Client: The target is a bacterial DUF985 domain-containing protein.

Target sequence: MTAQEIIQHLQLLPHPEGGYYRETYRATDTLTTAEGNTRSVSTAIYYLLENEDKSHFHRIKSDELWFFHQGQALEIILLTPGQPTRLVLGSNFSSGELPQAVVPANTWFAAHLPHRAGFALVSCTVAPGFDFADFELAERAALLAEFPQEAELVEQFT

Starting binder: QTRADKLYKRITGVLAKIAAITGKGNKSPADYERFLELFKEFLRLVKEGVKTGDWPELLKRLQ

Folding the sequences together gives this model.
């Protein structure tokens, strides 16, 4: 099955940086966060990256779980203290790929296909559920100041 | 309340422009660049609404 067939079948919408997504689930029950905000209990999307598409550095205030479904390996890069953490989603377990990853709340992260060809189809869940009020797209200068040892990586994904 | 109403109109205007791009069949590199610019503007408007205290009301109206 091609990326185009998946996009049509799942009715995916373009993402700004390339790739495609669609929210498939938003819980009707809500909770109140420690900051006093109302959020859905949980949300989920399909997400597809292809070729040289990337998700630029951003963060949210909830944990985000990623689940690999099919395609090429997808790499998530977390800006963690010391050195960046790289999580590889995929089905080739003998090479260290895993079908599931957790991006902890408040962590700057980006994503791409290391092979820069083909596609990866995943699901992402966010609990407490996604709200754009929590979404922060990284500013390059600020991120360079916070992670001065990672200038090349920051410039690649901002 | 003119502040919340003005923000609502600006947000829905940006969302309509985004929807016009997502409704196209084949999308050019310029379409993706414009989508990114519109998405950044949408995020800026959301943050403005959070700062003014209007975002919870605006979110209900957008749903």
């Amino acid at each position: 099955m091609t990326a185009q067939e998946i996009i049509q079948h799942l009715q995916l919408l373009p993402h700004p940086e390339g790739g495609y997504y669609r929210e498939t689930y938003r819980a009707t029950d809500t909770l109140t966060t420690a900051e006093g905000n109302t959020r859905s209990v949980s949300t989920a999307i399909y997400y597809l990256l292809e070729n040289e598409d990337k998700s630029h550095f951003h963060r949210i205030k909830s944990d985000e779980l990623w689940f690999f479904h099919q395609g090429q390996a997808l790499e998530i890069i977390l800006l963690t203290p010391g050195q960046p953490t790289r999580l590889v989603l995929g089905s080739n377990f003998s090479s260290g790929e895993l079908p599931q990853a957790v991006v902890p709340a408040n962590t700057w992260f980006a994503a791409h296909l290391p092979h820069r060809a083909g596609f990866a189809l995943v699901s992402c869940t966010v609990a407490p559920g996604f709200d754009f009020a929590d979404f922060e797209l990284a500013e390059r200068a600020a991120l360079l100041a916070e992670f001065p040892q990672e200038a090349e990586l920051v410039e690649q994904f901002t | 309340q003119t502040r919340a109403d003005k923000l609502y109109k600006r947000i829905t205007g940006v969302l309509a422009k985004i929807a016009a791009i997502t409704g196209k069949g084949n999308k050019s590199p310029a379409d993706y660049e414009r989508f990114l610019e519109l998405f950044k503007e949408f995020l800026r408007l959301v943050k403005e609404g959070v700062k003014t205290g209007d975002w919870p009301e605006l979110l209900k109206r957008l749903q």

Consultant: All structures and outcomes here come from computational predictions of the interface, not from measurements.

Client: What does K47→R do in the binder's second helix? The lysine only grazes target F135 and E136.

Consultant: This mutant ranks far worse than the start, and its position on the target becomes uncertain. Such faint original contacts don't explain the drop.

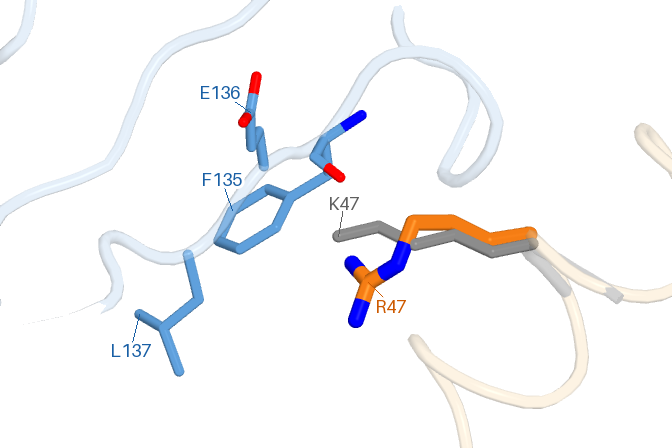
K47→R near target F135, E136 and L137, with the old side chain gray, the new one orange and target residues blue. Each close-up shows one of several predicted models, with close polar atoms joined by dashes; the discussion ignores those that don't recur across predictions.

Client: And F35→Y, on the same helix? The phenylalanine rests against target P14 and P16.

Consultant: The ranking is essentially unchanged, so the start remains the running best. The binder shifts, with Y35 meeting target L13 and P14 and hydrogen-bonding to Y21. Gains around target L13 and P14 may offset contacts lost at F135 and L137.

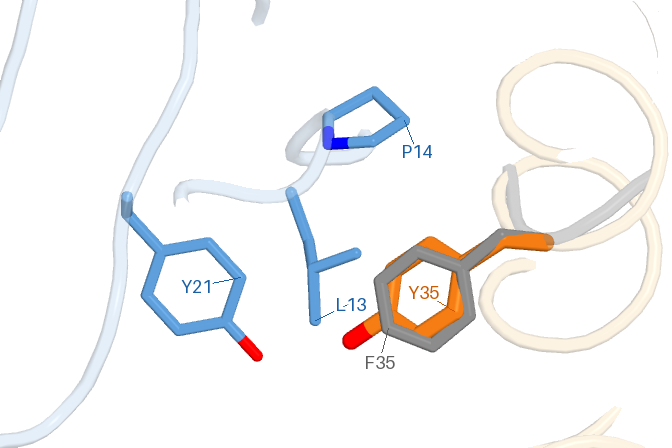
F35→Y with target L13, P14 and Y21.

Client: What about L43→F with K47→F? Binder L43 sits against target F132 and F135, while K47 is peripheral.

Consultant: Together they rank far worse, with no reliable placement. Two added rings may crowd the interface, but neither mutation can be blamed alone.

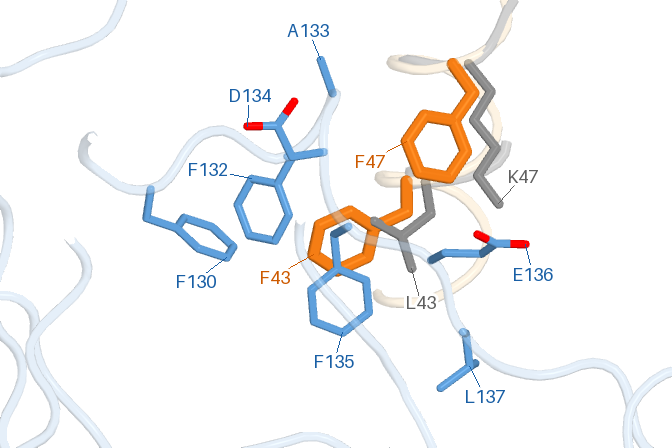
L43→F and K47→F beside target F132, F135 and E136.

Client: Binder F39, midway along helix 2, touches target P16, F132 and F135. How does F39→W fare?

Consultant: It ranks worse, and its contacts are uncertain. The larger indole may fit poorly between those target rings.

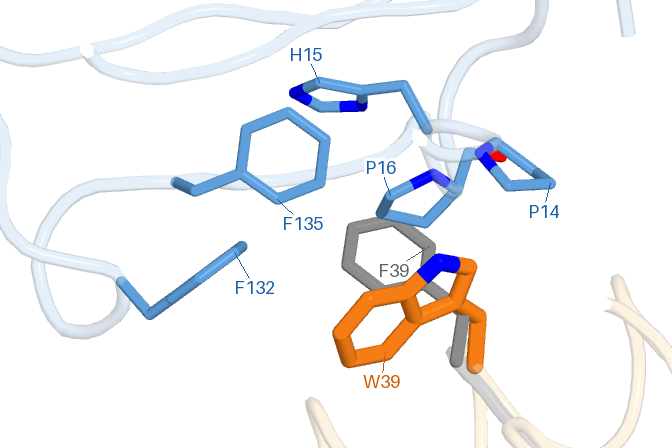
F39→W among target P16, F132 and F135.

Client: Take K27→M with Y32→H. The binder's loop lysine contacts target P14, and its helix 2 tyrosine hydrogen-bonds to target Y20.

Consultant: That pair ranks far worse and leaves the docking unresolved. Disturbing either contact could be responsible.

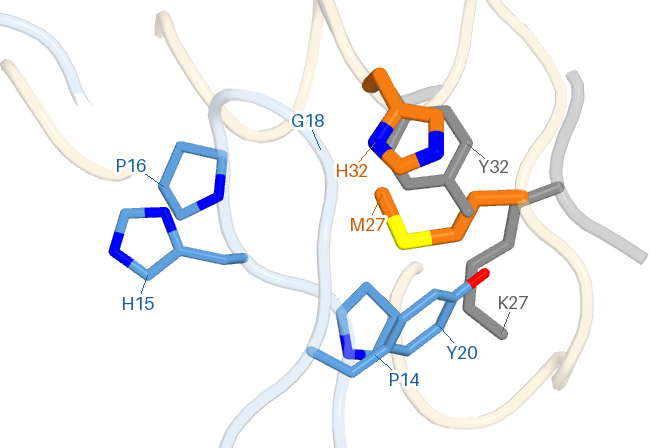
K27→M and Y32→H near target P14 and Y20.

Client: What happens with L36→N, where the helix 2 leucine leans on target P16?

Consultant: The mutant ranks worse, without a dependable binding geometry. Leucine's shape and nonpolar surface probably suit the proline ring better than a small amide does.

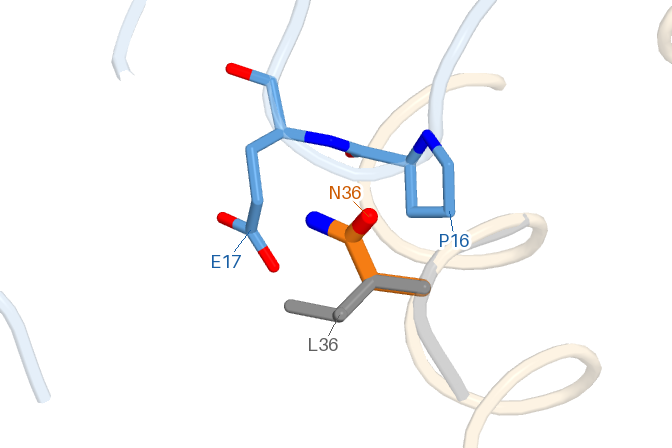
L36→N beside target P16 and E17.

Client: How about V46→L with K47→I? Binder V46 meets target F132 and A133, and K47 skims F135 and E136.

Consultant: They rank far worse, and no clear arrangement emerges. Since the earlier K47 mutation was costly by itself, the leucine need not be the cause.

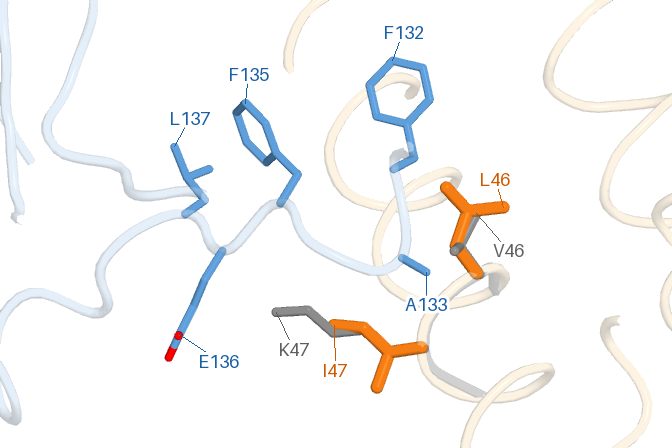
V46→L and K47→I near target F132, A133 and F135.

Client: And L36→W with F39→I? Both original residues touch target P16, and binder F39 also reaches target F132 and F135.

Consultant: This combination ranks worse, with uncertain placement. Moving the aromatic bulk one helical turn may spoil the fit, though the two effects can't be separated.

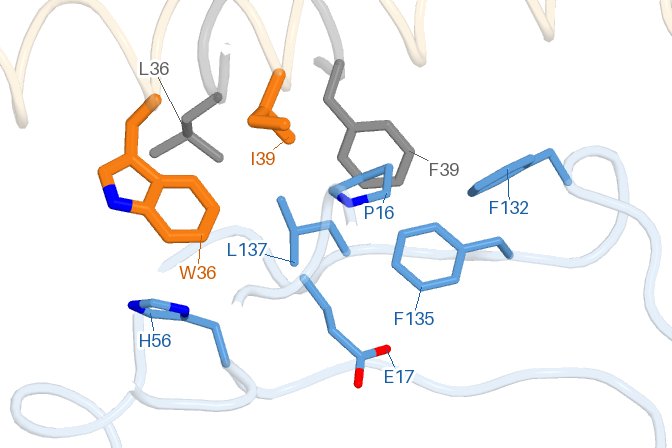
L36→W and F39→I with target P16, H56, F132 and F135.

Client: What does V46→I do to the valine's contact with target F132 and A133?

Consultant: It ranks about level with the start, which stays the running best. I46 keeps target F132 but loses A133, while binder Y32 gains contact and a hydrogen bond with target H56. A similar branched side chain seems tolerated.

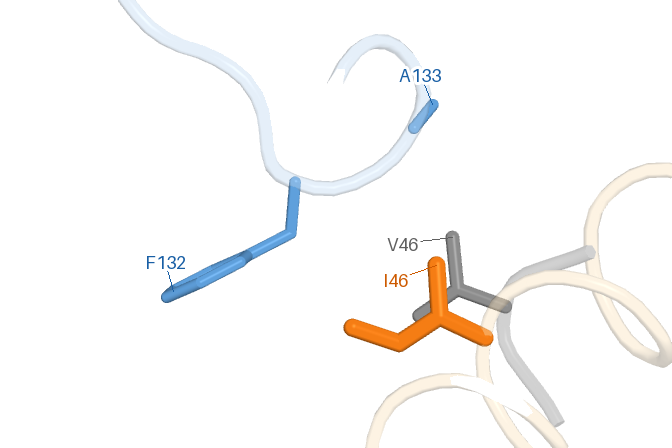
V46→I beside target F132 and A133.

Client: Binder K40, in helix 2, lies against target L137. What about K40→Y?

Consultant: Tyrosine ranks far worse, and the complex is poorly defined. Lysine's flexible stem may fit along the leucine in a way a rigid ring cannot.

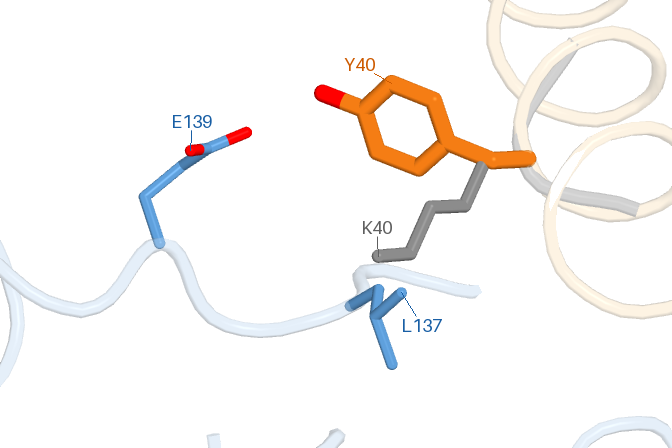
K40→Y near target L137 and E139.

Client: In helix 3, binder L59 hardly reaches target D131. How does L59→W compare?

Consultant: It ranks far better and becomes the running best. W59 nestles against target F130, D131 and F132 and hydrogen-bonds to D131. The indole offers a broad surface and a hydrogen-bond donor, which probably suit this mixed aromatic and acidic patch.

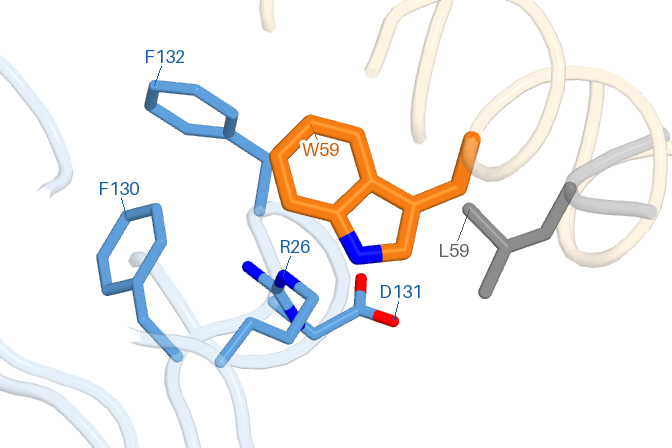
L59→W with target R26, F130, D131 and F132.

Client: With W59 carried forward, what does F39→K do? The phenylalanine now contacts target P16, E17, F132, F135 and L137.

Consultant: Against the running best it ranks far worse, with no trustworthy placement. A charge likely sits badly in this largely nonpolar site. Alongside the tryptophan and isoleucine mutants, this suggests phenylalanine's shape matters too.

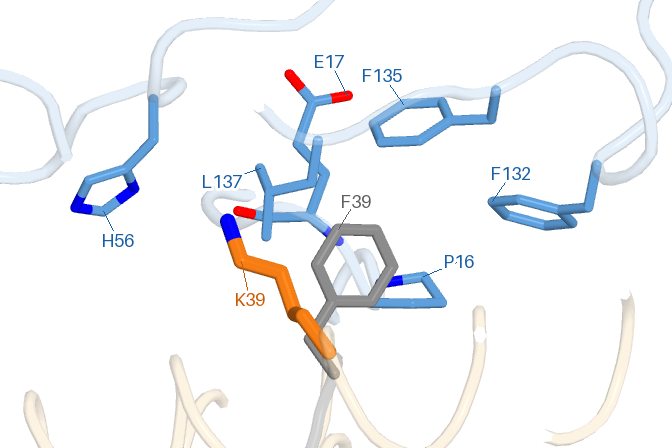
F39→K among target P16, E17, F132, F135 and L137.

Client: Consider I18→Q with W55→V. Binder I18, in helix 1, touches target P16. Binder W55, in helix 3, hydrogen-bonds to target D131 and contacts F132.

Consultant: The pair ranks worse. Q18 stays against target P16 and hydrogen-bonds to its backbone, but V55 merely brushes target D131. Binder T22 and L43 gain target Y20 and F132 respectively, while binder Q63 loses target R26. Losing the tryptophan's contacts may outweigh the gains, although neither mutation is isolated.

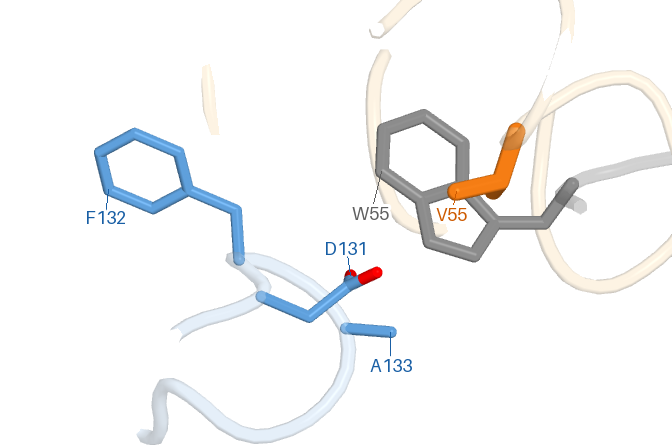
W55→V near target D131, F132 and A133.

Client: And L43→A with W55→L? Here binder L43 meets target F135 and L137, while W55 engages target D131 and F132.

Consultant: This mutant ranks far worse, and its contacts can't be assigned reliably. Shrinking both side chains plausibly removes too much hydrophobic contact.

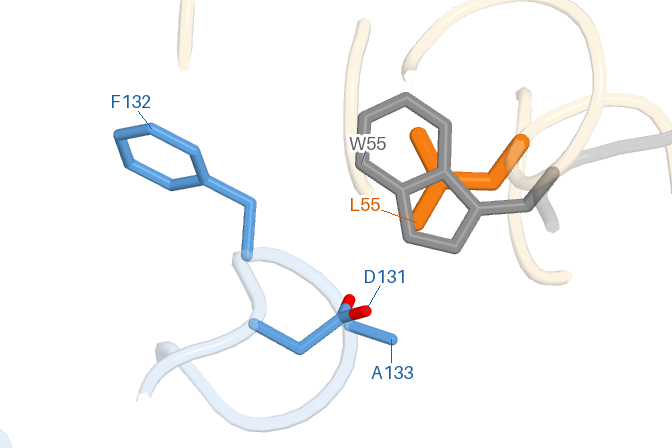
W55→L beside target D131, F132 and A133.

Client: What of K40→V with V50→K? These helix 2 residues touch target L137 and A133, respectively.

Consultant: They rank far worse, leaving the binder's position in doubt. Valine may lack lysine's reach, or the new charge may disrupt a small nonpolar contact.

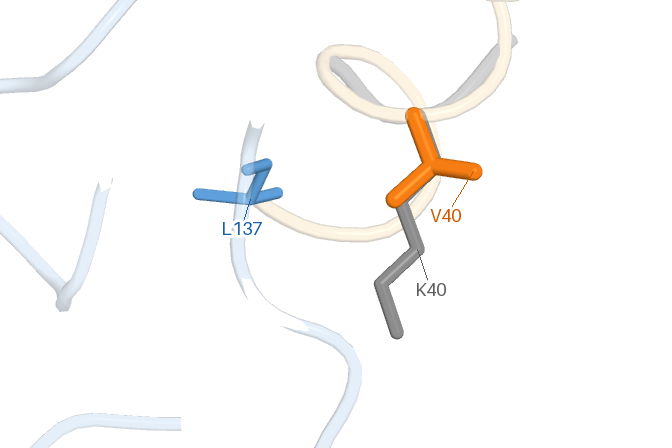
K40→V next to target L137.

Client: In the running best, the binder's loop residue K27 forms a salt bridge with target D53. What does K27→N do?

Consultant: Asparagine ranks far worse, with no settled docking. Being short and neutral, it cannot form that salt bridge, which may explain the drop.

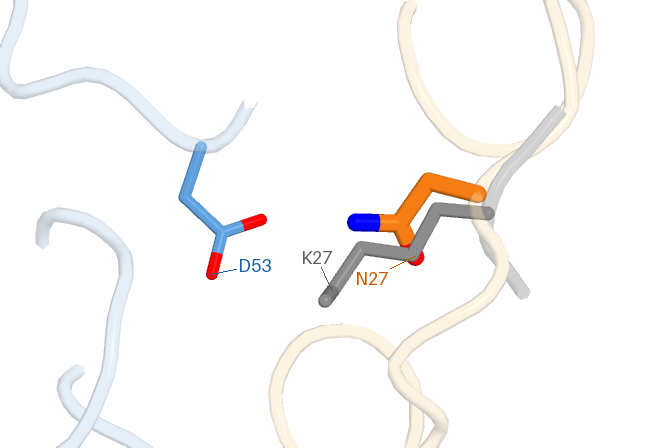
K27→N near target D53.

Client: How about F35→R with W59→M? Binder F35 now touches target P16 and E17, while W59 covers target F130, D131 and F132 and hydrogen-bonds to D131.

Consultant: The pair ranks far better and becomes the running best. R35 lies against target G18 and forms a salt bridge with D53, whereas M59 only skims target R26 and D131. Binder T22 gains target Y20, and binder Q63 loses target R26. The new charge pair is a plausible reason, but neither mutation appears alone, so the credit can't be divided.

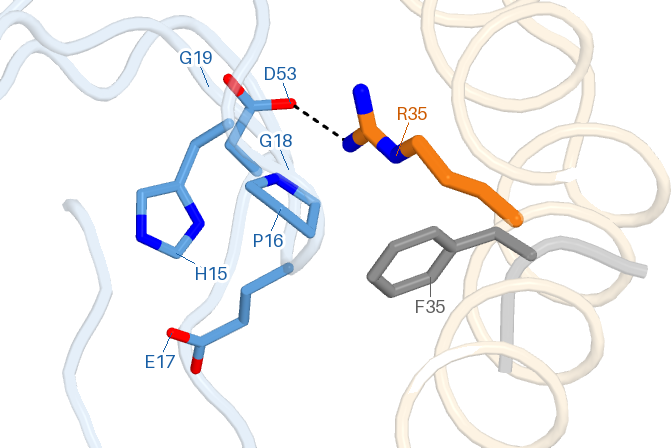
F35→R with target P16, E17, G18 and D53.

Client: Which design is best overall?

Consultant: That last mutant, which ranks far better than the start and differs from it by F35→R and L59→M.

Final binder: QTRADKLYKRITGVLAKIAAITGKGNKSPADYERRLELFKEFLRLVKEGVKTGDWPELMKRLQ

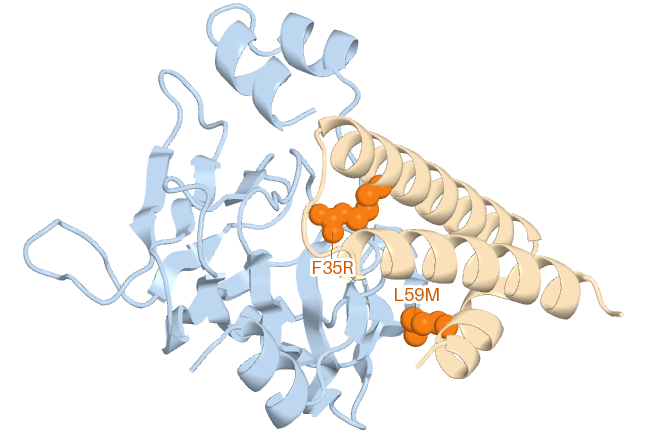
The final complex, with the target pale blue, the binder pale orange and side chains that differ from the start as orange spheres.

Client: So what does this target want from a binder?

Consultant: The predictions favor a closely fitted hydrophobic face on helix 2. Binder F39, F42, L43 and V46 together cover target P16, F132, F135 and L137, while binder V50 meets target A133. Phenylalanine is preferred at 39 and leucine at 36, and 46 accepts valine or isoleucine. From helix 1, binder L15, I18, A19 and T22 cover target P14 and P16.

Around that core, the predictions favor keeping the binder's lysines at 27, 40 and 47, and W55 for its hydrogen bond to target D131. Tryptophan beats leucine at binder position 59, but the best combination has methionine there and arginine at 35, paired with target D53. They disfavor a charge or a larger ring at 39, asparagine at 27 or 36, tyrosine at 40, arginine at 47, and shrinking 43 and 55 together.